The starting design was a 119-residue nanobody, modelled against a largely helical patch of an Xcc1710-like domain-containing protein from unclassified Gammaproteobacteria.

Target sequence: MELVKEKTDVNIINAWENRRILVNEKWYTSNFIISKEKIIPNWSCATIEEICIENLSLMADQNPEIILIGTGKDQILINPEIARFFNQKKIGIEIMNTPSACRTYNLLAHELRKVVAGIII

Starting nanobody: EVQLQESGGGLVQAGGSLRLSCAASGRTSSIKMMGWFRQAPGKEREFVAEIDLSLGITYYADSVKGRFTISRDNAKNTVYLQMNSLKPEDTAVYYCAALVLGRGIQEYWGQGTQVTVSS

Backbone model:
């Protein structure tokens, strides 16, 4: 019987500071998208007000169970139409400030849940 | 459902210590993370500390690092916040929170316990 290692080589957010976030020994200073398998730097969503179905499609195309949005330091509500659109695709959207999104992303990635997070620094 | 009960709050002189406890009951096997938030009068609730119950990974707000320690006793479904070197600025109602993963994310909150640090 071959033993399967439980640890996976997944992207984990190691630190977050004002204006920069550490992932896998690299500091990110611009908005980005993160999942267990890949990081998309320079996410085109520059502000929370620019969140729309198009800007979220990079995350939704990965077929996640959950999309997390870290909104920077402020807590902001997403347009309900956008949430309904993705809920119909069985994708949950969760909005929180960026430090909370970092902690929640790490939890979900560890729990082997299919999560994609869009992070506004 | 999950119910959270805080205890251990009170009045303490600056420089003193307190230990807060949060006991979880109900469907506790579904809780994945527990932590502490606090709210001073006239201020927004702010993050203090969290612990991942499976891996024991801990997180702290910068304002409490080095002074506060979060820990867990999974057999008792309880987390603790050891608060040392208390300052008047730590005065707040301290809330326990638990995070449950189902289809989405569900948060549960306790009723809060008052911590007052006198100068």
């Amino acid at each position: 019987m071959e033993l399967v290692k439980e640890k996976t080589d997944v992207n984990i957010i190691n630190a977050w500071e004002n204006r920069r976030i550490l992932v896998n020994e690299k500091w990110y200073t611009s908005n980005f998208i993160i999942s267990k398998e890949k990081i998309i730097p320079n996410w085109s969503c520059a502000t929370i007000e620019e969140i729309c179905i198009e800007n979220l499609s990079l995350m939704a195309d990965q077929n996640p169970e959950i999309i997390l949005i870290g909104t920077g330091k402020d807590q902001i509500l997403i347009n309900p139409e956008i949430a309904r659109f993705f809920n119909q695709k069985k994708i949950g959207i969760e909005i929180m400030n960026t430090p909370s999104a970092c902690r929640t992303y790490n939890l979900l990635a560890h729990e082997l849940r299919k999560v994609v997070a869009g992070i506004i620094i | 459902e999950v119910q959270l009960q805080e205890s251990g709050g009170g009045l303490v002189q600056a420089g003193g210590s307190l230990r807060l406890s949060c006991a979880a009951s109900g469907r506790t096997s579904s809780i994945k993370m527990m932590g502490w938030f606090r709210q001073a009068p006239g201020k927004e609730r702010e993050f203090v500390a969290e612990i991942d119950l499976s891996l024991g990974i801990t997180y702290y707000a910068d304002s409490v690092k080095g002074r506060f320690t979060i820990s867990r006793d999974n057999a008792k479904n309880t987390v603790y916040l050891q608060m040392n070197s208390l300052k008047p600025e730590d005065t707040a109602v301290y809330y326990c929170a638990a995070l449950v993963l189902g289809r989405g994310i569900q948060e549960y909150w306790g009723q809060g316990t008052q911590v007052t640090v006198s100068s």

Every structure, gain and loss described here was computed rather than measured. Numbering is sequential along each chain, with no antibody scheme applied.

Binder residues Lys32, Met33, Leu99 and Leu101 gathered around target Leu107. Salt bridges joined binder Lys32 to target Glu111 and binder Glu50 to target Arg103, which also lay against the binder's Phe47 and Tyr59. CDR2 reached target His110, while the CDR3 backbone hydrogen-bonded to target Arg113.

## Variant 1: Asp52Phe

Asp52, in CDR2, only grazed target Leu107 and His110. Computationally, the binder carrying Asp52Phe bound more favorably than the start, and it became the baseline. The ring lay against target Asn106, Leu107 and His110, probably covering a surface poorly suited to a small carboxylate. Binder Glu50 and Ile57 gained packing against target Arg103 and His110, respectively, though binder Arg103 lost its backbone hydrogen bond to target Arg113.

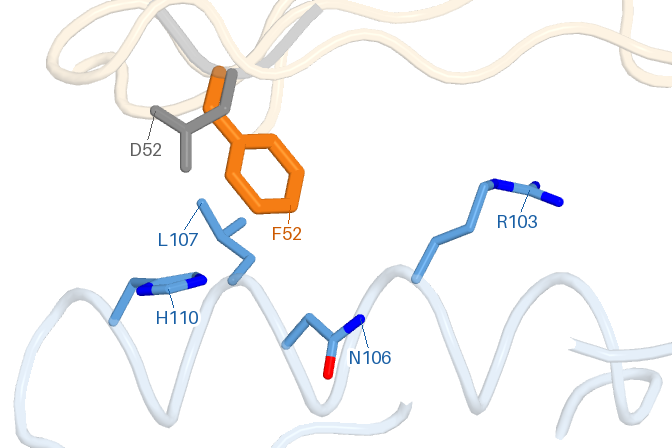
Asp52Phe, with the old side chain gray, the new one orange, and target Arg103, Asn106, Leu107 and His110 blue. In every panel, a dashed line is a polar contact in that particular model; only those that persist from model to model count as bonds in the text.

## Variant 2: Phe52Leu + Leu55Arg + Ile105Leu

These mutations replaced the new ring, Leu55 on target His110, and CDR3's Ile105 on target Glu94. With all three applied, predicted binding went down sharply. No reliable pose emerged to show which was responsible.

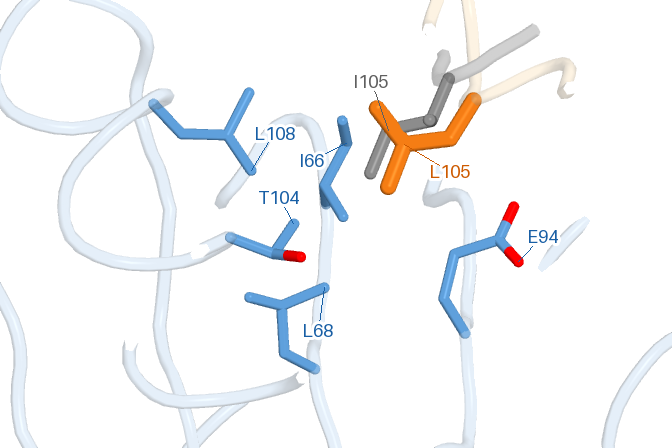
Ile105Leu near target Ile66, Glu94 and Leu108.

## Variant 3: Leu55Arg

Here only CDR2's Leu55, resting on target His110, was changed. Leu55Arg greatly hindered modelled binding and left the placement uncertain. A long, charged side chain may be a poor substitute for leucine against that histidine ring, which could also account for the previous result.

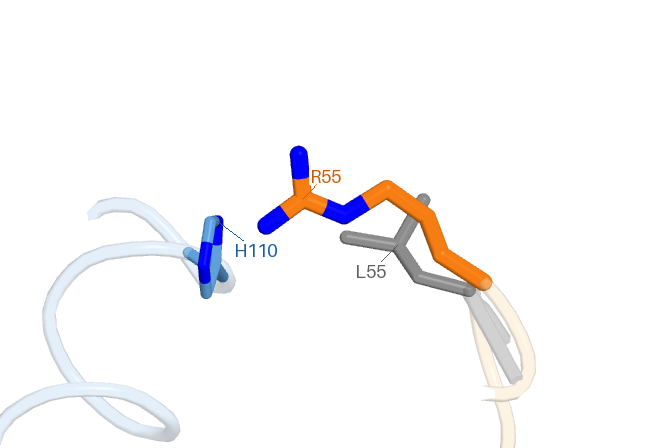
Leu55Arg beside target His110, overlaid on the baseline pose.

## Variant 4: Met33Asp + Leu55Arg

The same arginine was paired with a mutation of CDR1's Met33, which touched target Leu107. Binding dropped steeply, per the model, with no dependable pose. Since Leu55Arg was damaging alone, this said little about Met33Asp.

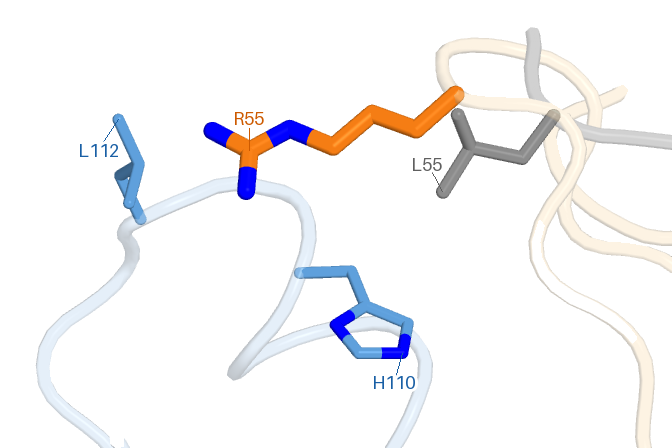
Leu55Arg with target His110 and Leu112.

## Variant 5: Leu99Phe

In the baseline, CDR3's Leu99 just brushed target Leu107. Leu99Phe was predicted to be a strongly affinity-reducing change. The complex could not be placed with confidence; perhaps the light contact did not mean there was room for a rigid ring.

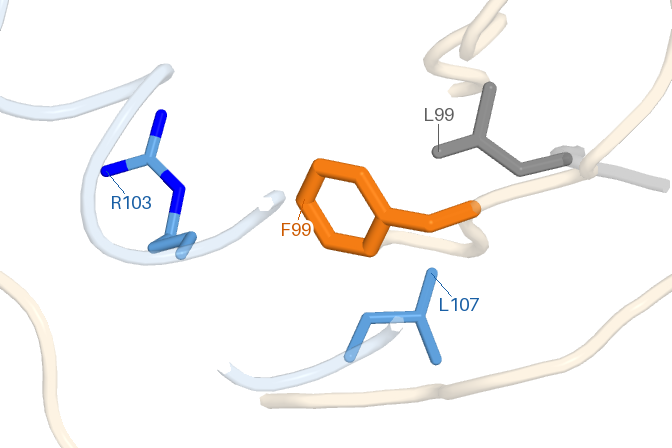
Leu99Phe near target Arg103 and Leu107.

## Variant 6: Lys32Arg + Gly102Ala + Ile105Leu

Lys32 touched target Leu107 and paired with Glu111, Gly102's backbone bonded to target Arg113, and Ile105 met target Glu94. The variant was expected to bind far less strongly. Arg32 kept only target Leu107, Ala102 made no lasting contact, and binder Leu101 slipped off target Leu107 and Glu111. Leu105 added target Ile66, and binder Ser54 hydrogen-bonded to target Glu111, but these gains apparently could not replace the lost salt bridge, backbone bond and packing.

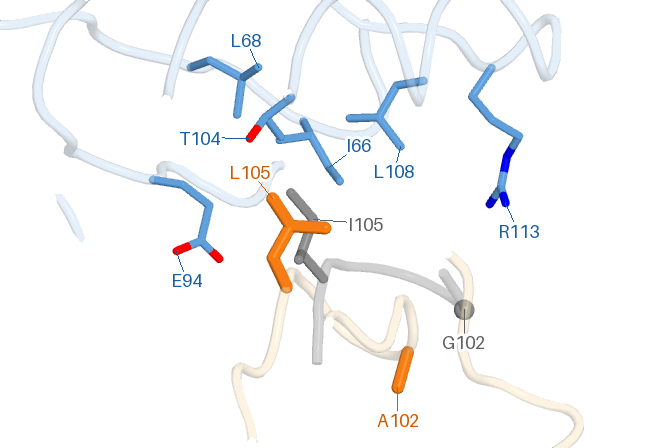
Ile105Leu and Gly102Ala with target Ile66, Glu94, Leu108 and Arg113.

## Variant 7: Gly104Arg

Gly104, in CDR3, made glancing contact with target Ile66. Computationally, the arginine variant bound much less favorably than the baseline. No convincing pose was found, but the loop may need glycine's small size or backbone freedom here.

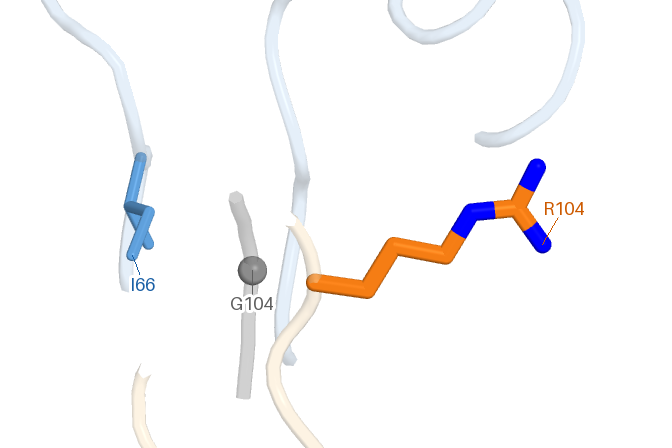
Gly104Arg near target Ile66, overlaid on the baseline pose.

## Variant 8: Met33Asp + Arg103Glu

Met33 lay on target Leu107, and the binder's Arg103 sat near the like charge of target Lys90. With both made acidic, predicted binding fell a long way. Relieving that repulsion might seem helpful, and without a trustworthy pose the contacts offered no explanation.

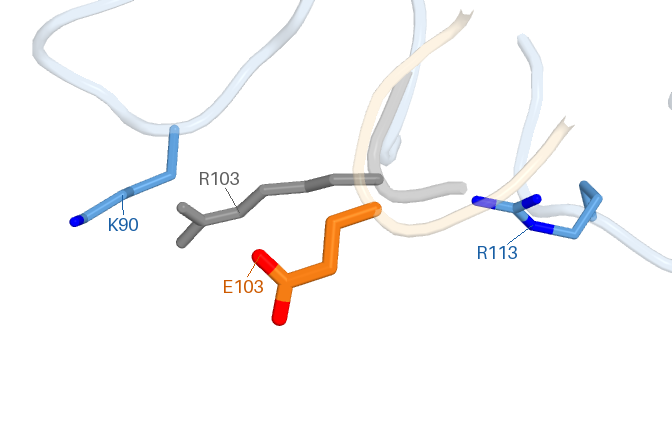
Binder Arg103Glu with target Lys90 and Arg113, overlaid on the baseline pose.

## Variant 9: Lys32Ile + Leu101Val

Both original residues touched target Leu107 and Glu111, and Leu101 also reached target Leu108. The pair severely hindered computed binding, leaving the pose unresolved. Isoleucine cannot form lysine's salt bridge and valine has less reach than leucine, so either could have contributed.

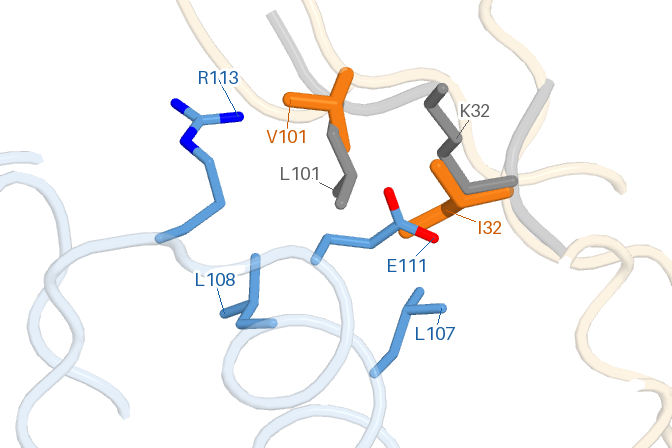
Leu101Val and Lys32Ile with target Leu107, Leu108 and Glu111, overlaid on the baseline pose.

## Variant 10: Ser54Ala + Ile105Thr

CDR2's Ser54 skimmed target Glu111, while Ile105 leaned on target Glu94. Binding dropped heavily in the model, and no clear arrangement emerged. Losing a hydroxyl at one site or hydrophobic bulk at the other may have mattered.

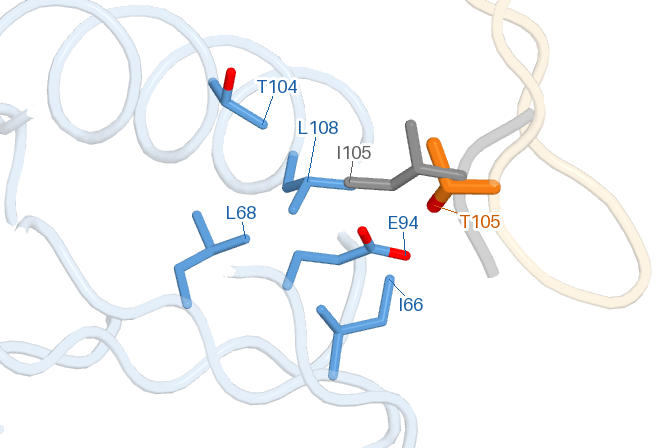
Ile105Thr near target Ile66, Glu94 and Leu108, overlaid on the baseline pose.

## Variant 11: Met33Asp + Glu107Arg

Met33 contacted target Leu107, whereas the binder's Glu107, in CDR3, had no steady partner on the target. This pair was predicted to enhance affinity and became the baseline, joining Phe52. Asp33 still touched target Leu107, Arg107 grazed target Thr104, and binder Leu101 lost its packing against target Leu107.

These contacts did not explain the gain. Met33Asp had appeared in two much poorer variants, so its partners seemed to matter, perhaps through charge balance.

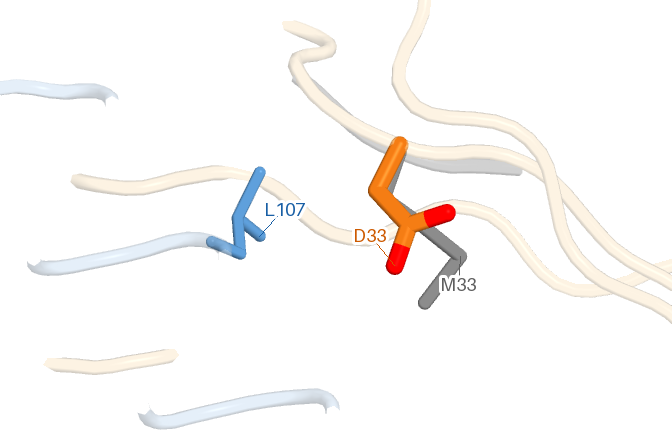
Met33Asp beside target Leu107.

## Variant 12: Leu101Ser + Arg103Tyr + Gly104Lys

Leu101 now rested on target Leu108 and Glu111. Binder Arg103 and Gly104 brushed target Ile66, the former also grazing target Arg113. The variant was expected to bind less strongly than the new baseline. Ser101 formed hydrogen bonds to target Arg113, but Tyr103 and Lys104 made only marginal contacts, and binder Lys32 lost its packing against target Glu111. The polar bonds may not have repaid the lost packing.

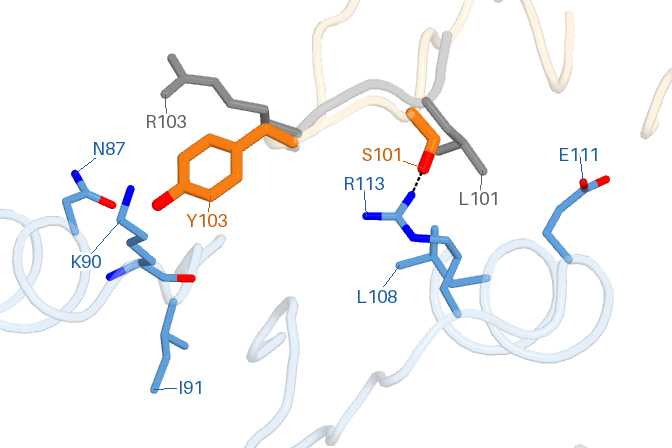
Leu101Ser and Arg103Tyr with target Lys90, Leu108, Glu111 and Arg113.

## Variant 13: Leu99Ile + Arg103Glu + Ile105Leu

Within CDR3, Leu99 lay against target Leu107, Arg103 skimmed target Ile66 and Arg113, and Ile105 met target Ile66 and Glu94. With these mutations, predicted binding went up, and all three were carried forward. Ile99 kept target Leu107, Glu103 grazed target Arg113, and Leu105 settled against target Leu108, while binder Lys32 lost its packing against target Leu107.

The leucine pairing or the removal of positive charge near target Arg113 may have helped. Neither was isolated, and both Ile105Leu and Arg103Glu had appeared in poorer combinations.

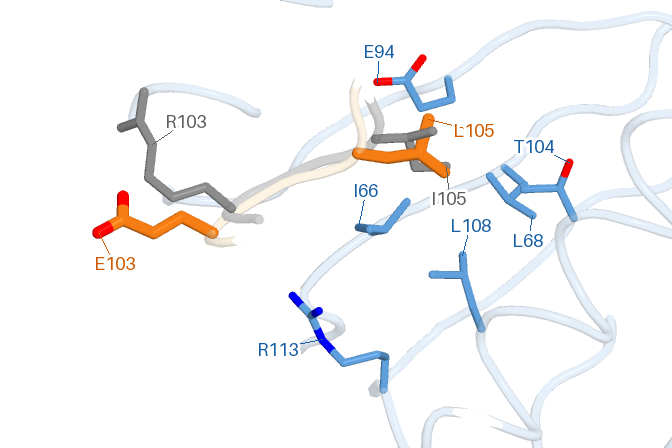
Ile105Leu and Arg103Glu with target Ile66, Glu94, Leu108 and Arg113.

## Variant 14: Phe52Trp + Gly102Ala + Arg107Thr

Phe52 covered target Asn106, Leu107 and His110, Gly102 bonded to target Arg113, and Arg107 brushed target Met96 and Thr104. Computationally, this variant bound far less favorably than the baseline, with no secure pose. Tryptophan may have been too large, and Gly102Ala had now accompanied two large losses, though never alone.

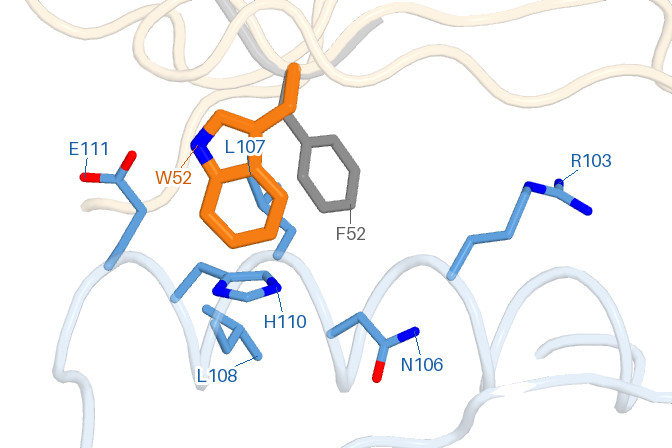
Phe52Trp with target Asn106, Leu107 and His110, overlaid on the baseline pose.

## Variant 15: Ile57Ser + Leu105Val + Arg107Met

CDR2's Ile57 touched target His110, Leu105 met target Leu108, and Arg107 lightly contacted target Met96 and Thr104. With these changes, modelled binding went down steeply. The pose was uncertain, but shortening two hydrophobic contact residues plausibly cost packing.

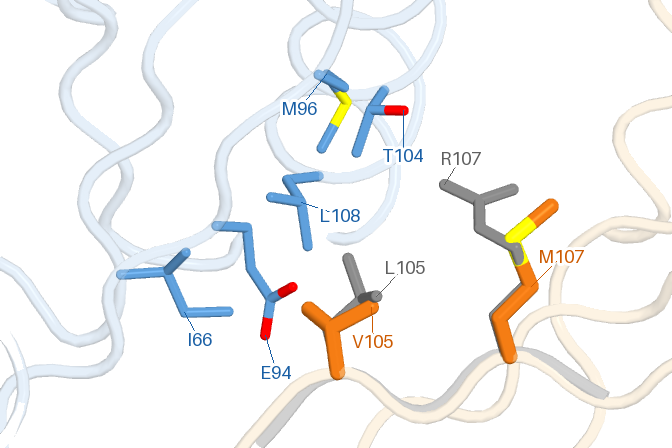
Leu105Val and Arg107Met near target Met96, Thr104 and Leu108, overlaid on the baseline pose.

## Variant 16: Asp33Asn

Asp33 sat against target Leu107. Exchanging it for the similarly sized amide greatly hindered predicted binding. Asn33 kept that contact, but the pose shifted. In this background the negative charge seemed important, although no salt bridge to the target explained why.

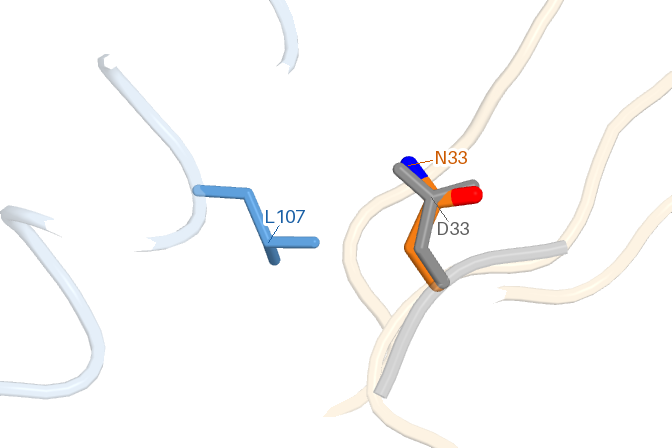
Asp33Asn beside target Leu107.

## Variant 17: Phe52Tyr + Ser54Tyr + Leu55Tyr

In CDR2, Phe52 lay across target Asn106, Leu107 and His110, Ser54 grazed target Glu111, and Leu55 touched target His110. With three tyrosines, binding dropped sharply, per the model. No reliable pose remained, possibly because the added bulk and hydroxyls crowded a close-fitting loop.

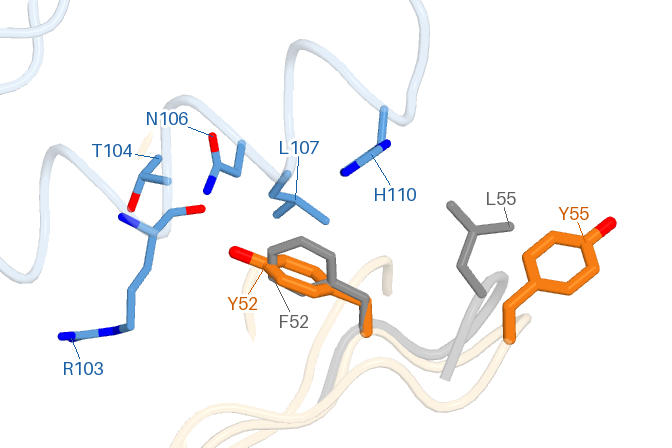
Phe52Tyr and Leu55Tyr with target Asn106, Leu107 and His110, overlaid on the baseline pose.

## The resulting design

The best design was variant 13, predicted to bind far better than the start. It carried Met33Asp + Asp52Phe + Leu99Ile + Arg103Glu + Ile105Leu + Glu107Arg.

Final nanobody: EVQLQESGGGLVQAGGSLRLSCAASGRTSSIKDMGWFRQAPGKEREFVAEIFLSLGITYYADSVKGRFTISRDNAKNTVYLQMNSLKPEDTAVYYCAAIVLGEGLQRYWGQGTQVTVSS

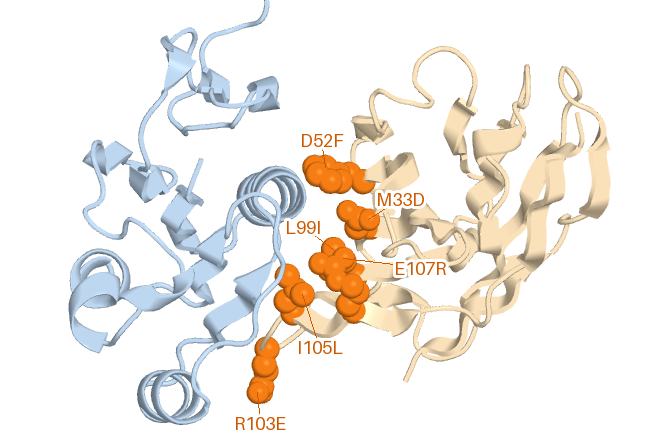
The final complex, with the target pale blue, the binder pale orange and side chains differing from the start as orange spheres.

The predictions favored hydrophobic cover over the target's helical face. The clearest case was phenylalanine at binder position 52, against target Asn106, Leu107 and His110. Aliphatic binder residues completed that cover: Leu55 and Ile57 on target His110, Ile99 on target Leu107, and Leu101 and Leu105 on target Leu108.

Around it, the favored design held target Arg103 with a salt bridge from binder Glu50 and the rings of Phe47 and Tyr59, the latter also touching target Trp16 and hydrogen-bonding to target Asn106. It kept binder Lys32 against target Glu111 and the Gly102 backbone bonded to target Arg113. Aspartate was preferred to asparagine at binder position 33, but Asp33 and Glu103 fared well only in designs that also carried Arg107.

The predictions argued against arginine at binder positions 55 and 104 and phenylalanine at 99. Less certainly, since those mutations came in groups, they also disfavored replacing Lys32 or Gly102, shortening the aliphatic contacts, and loading CDR2 with larger rings.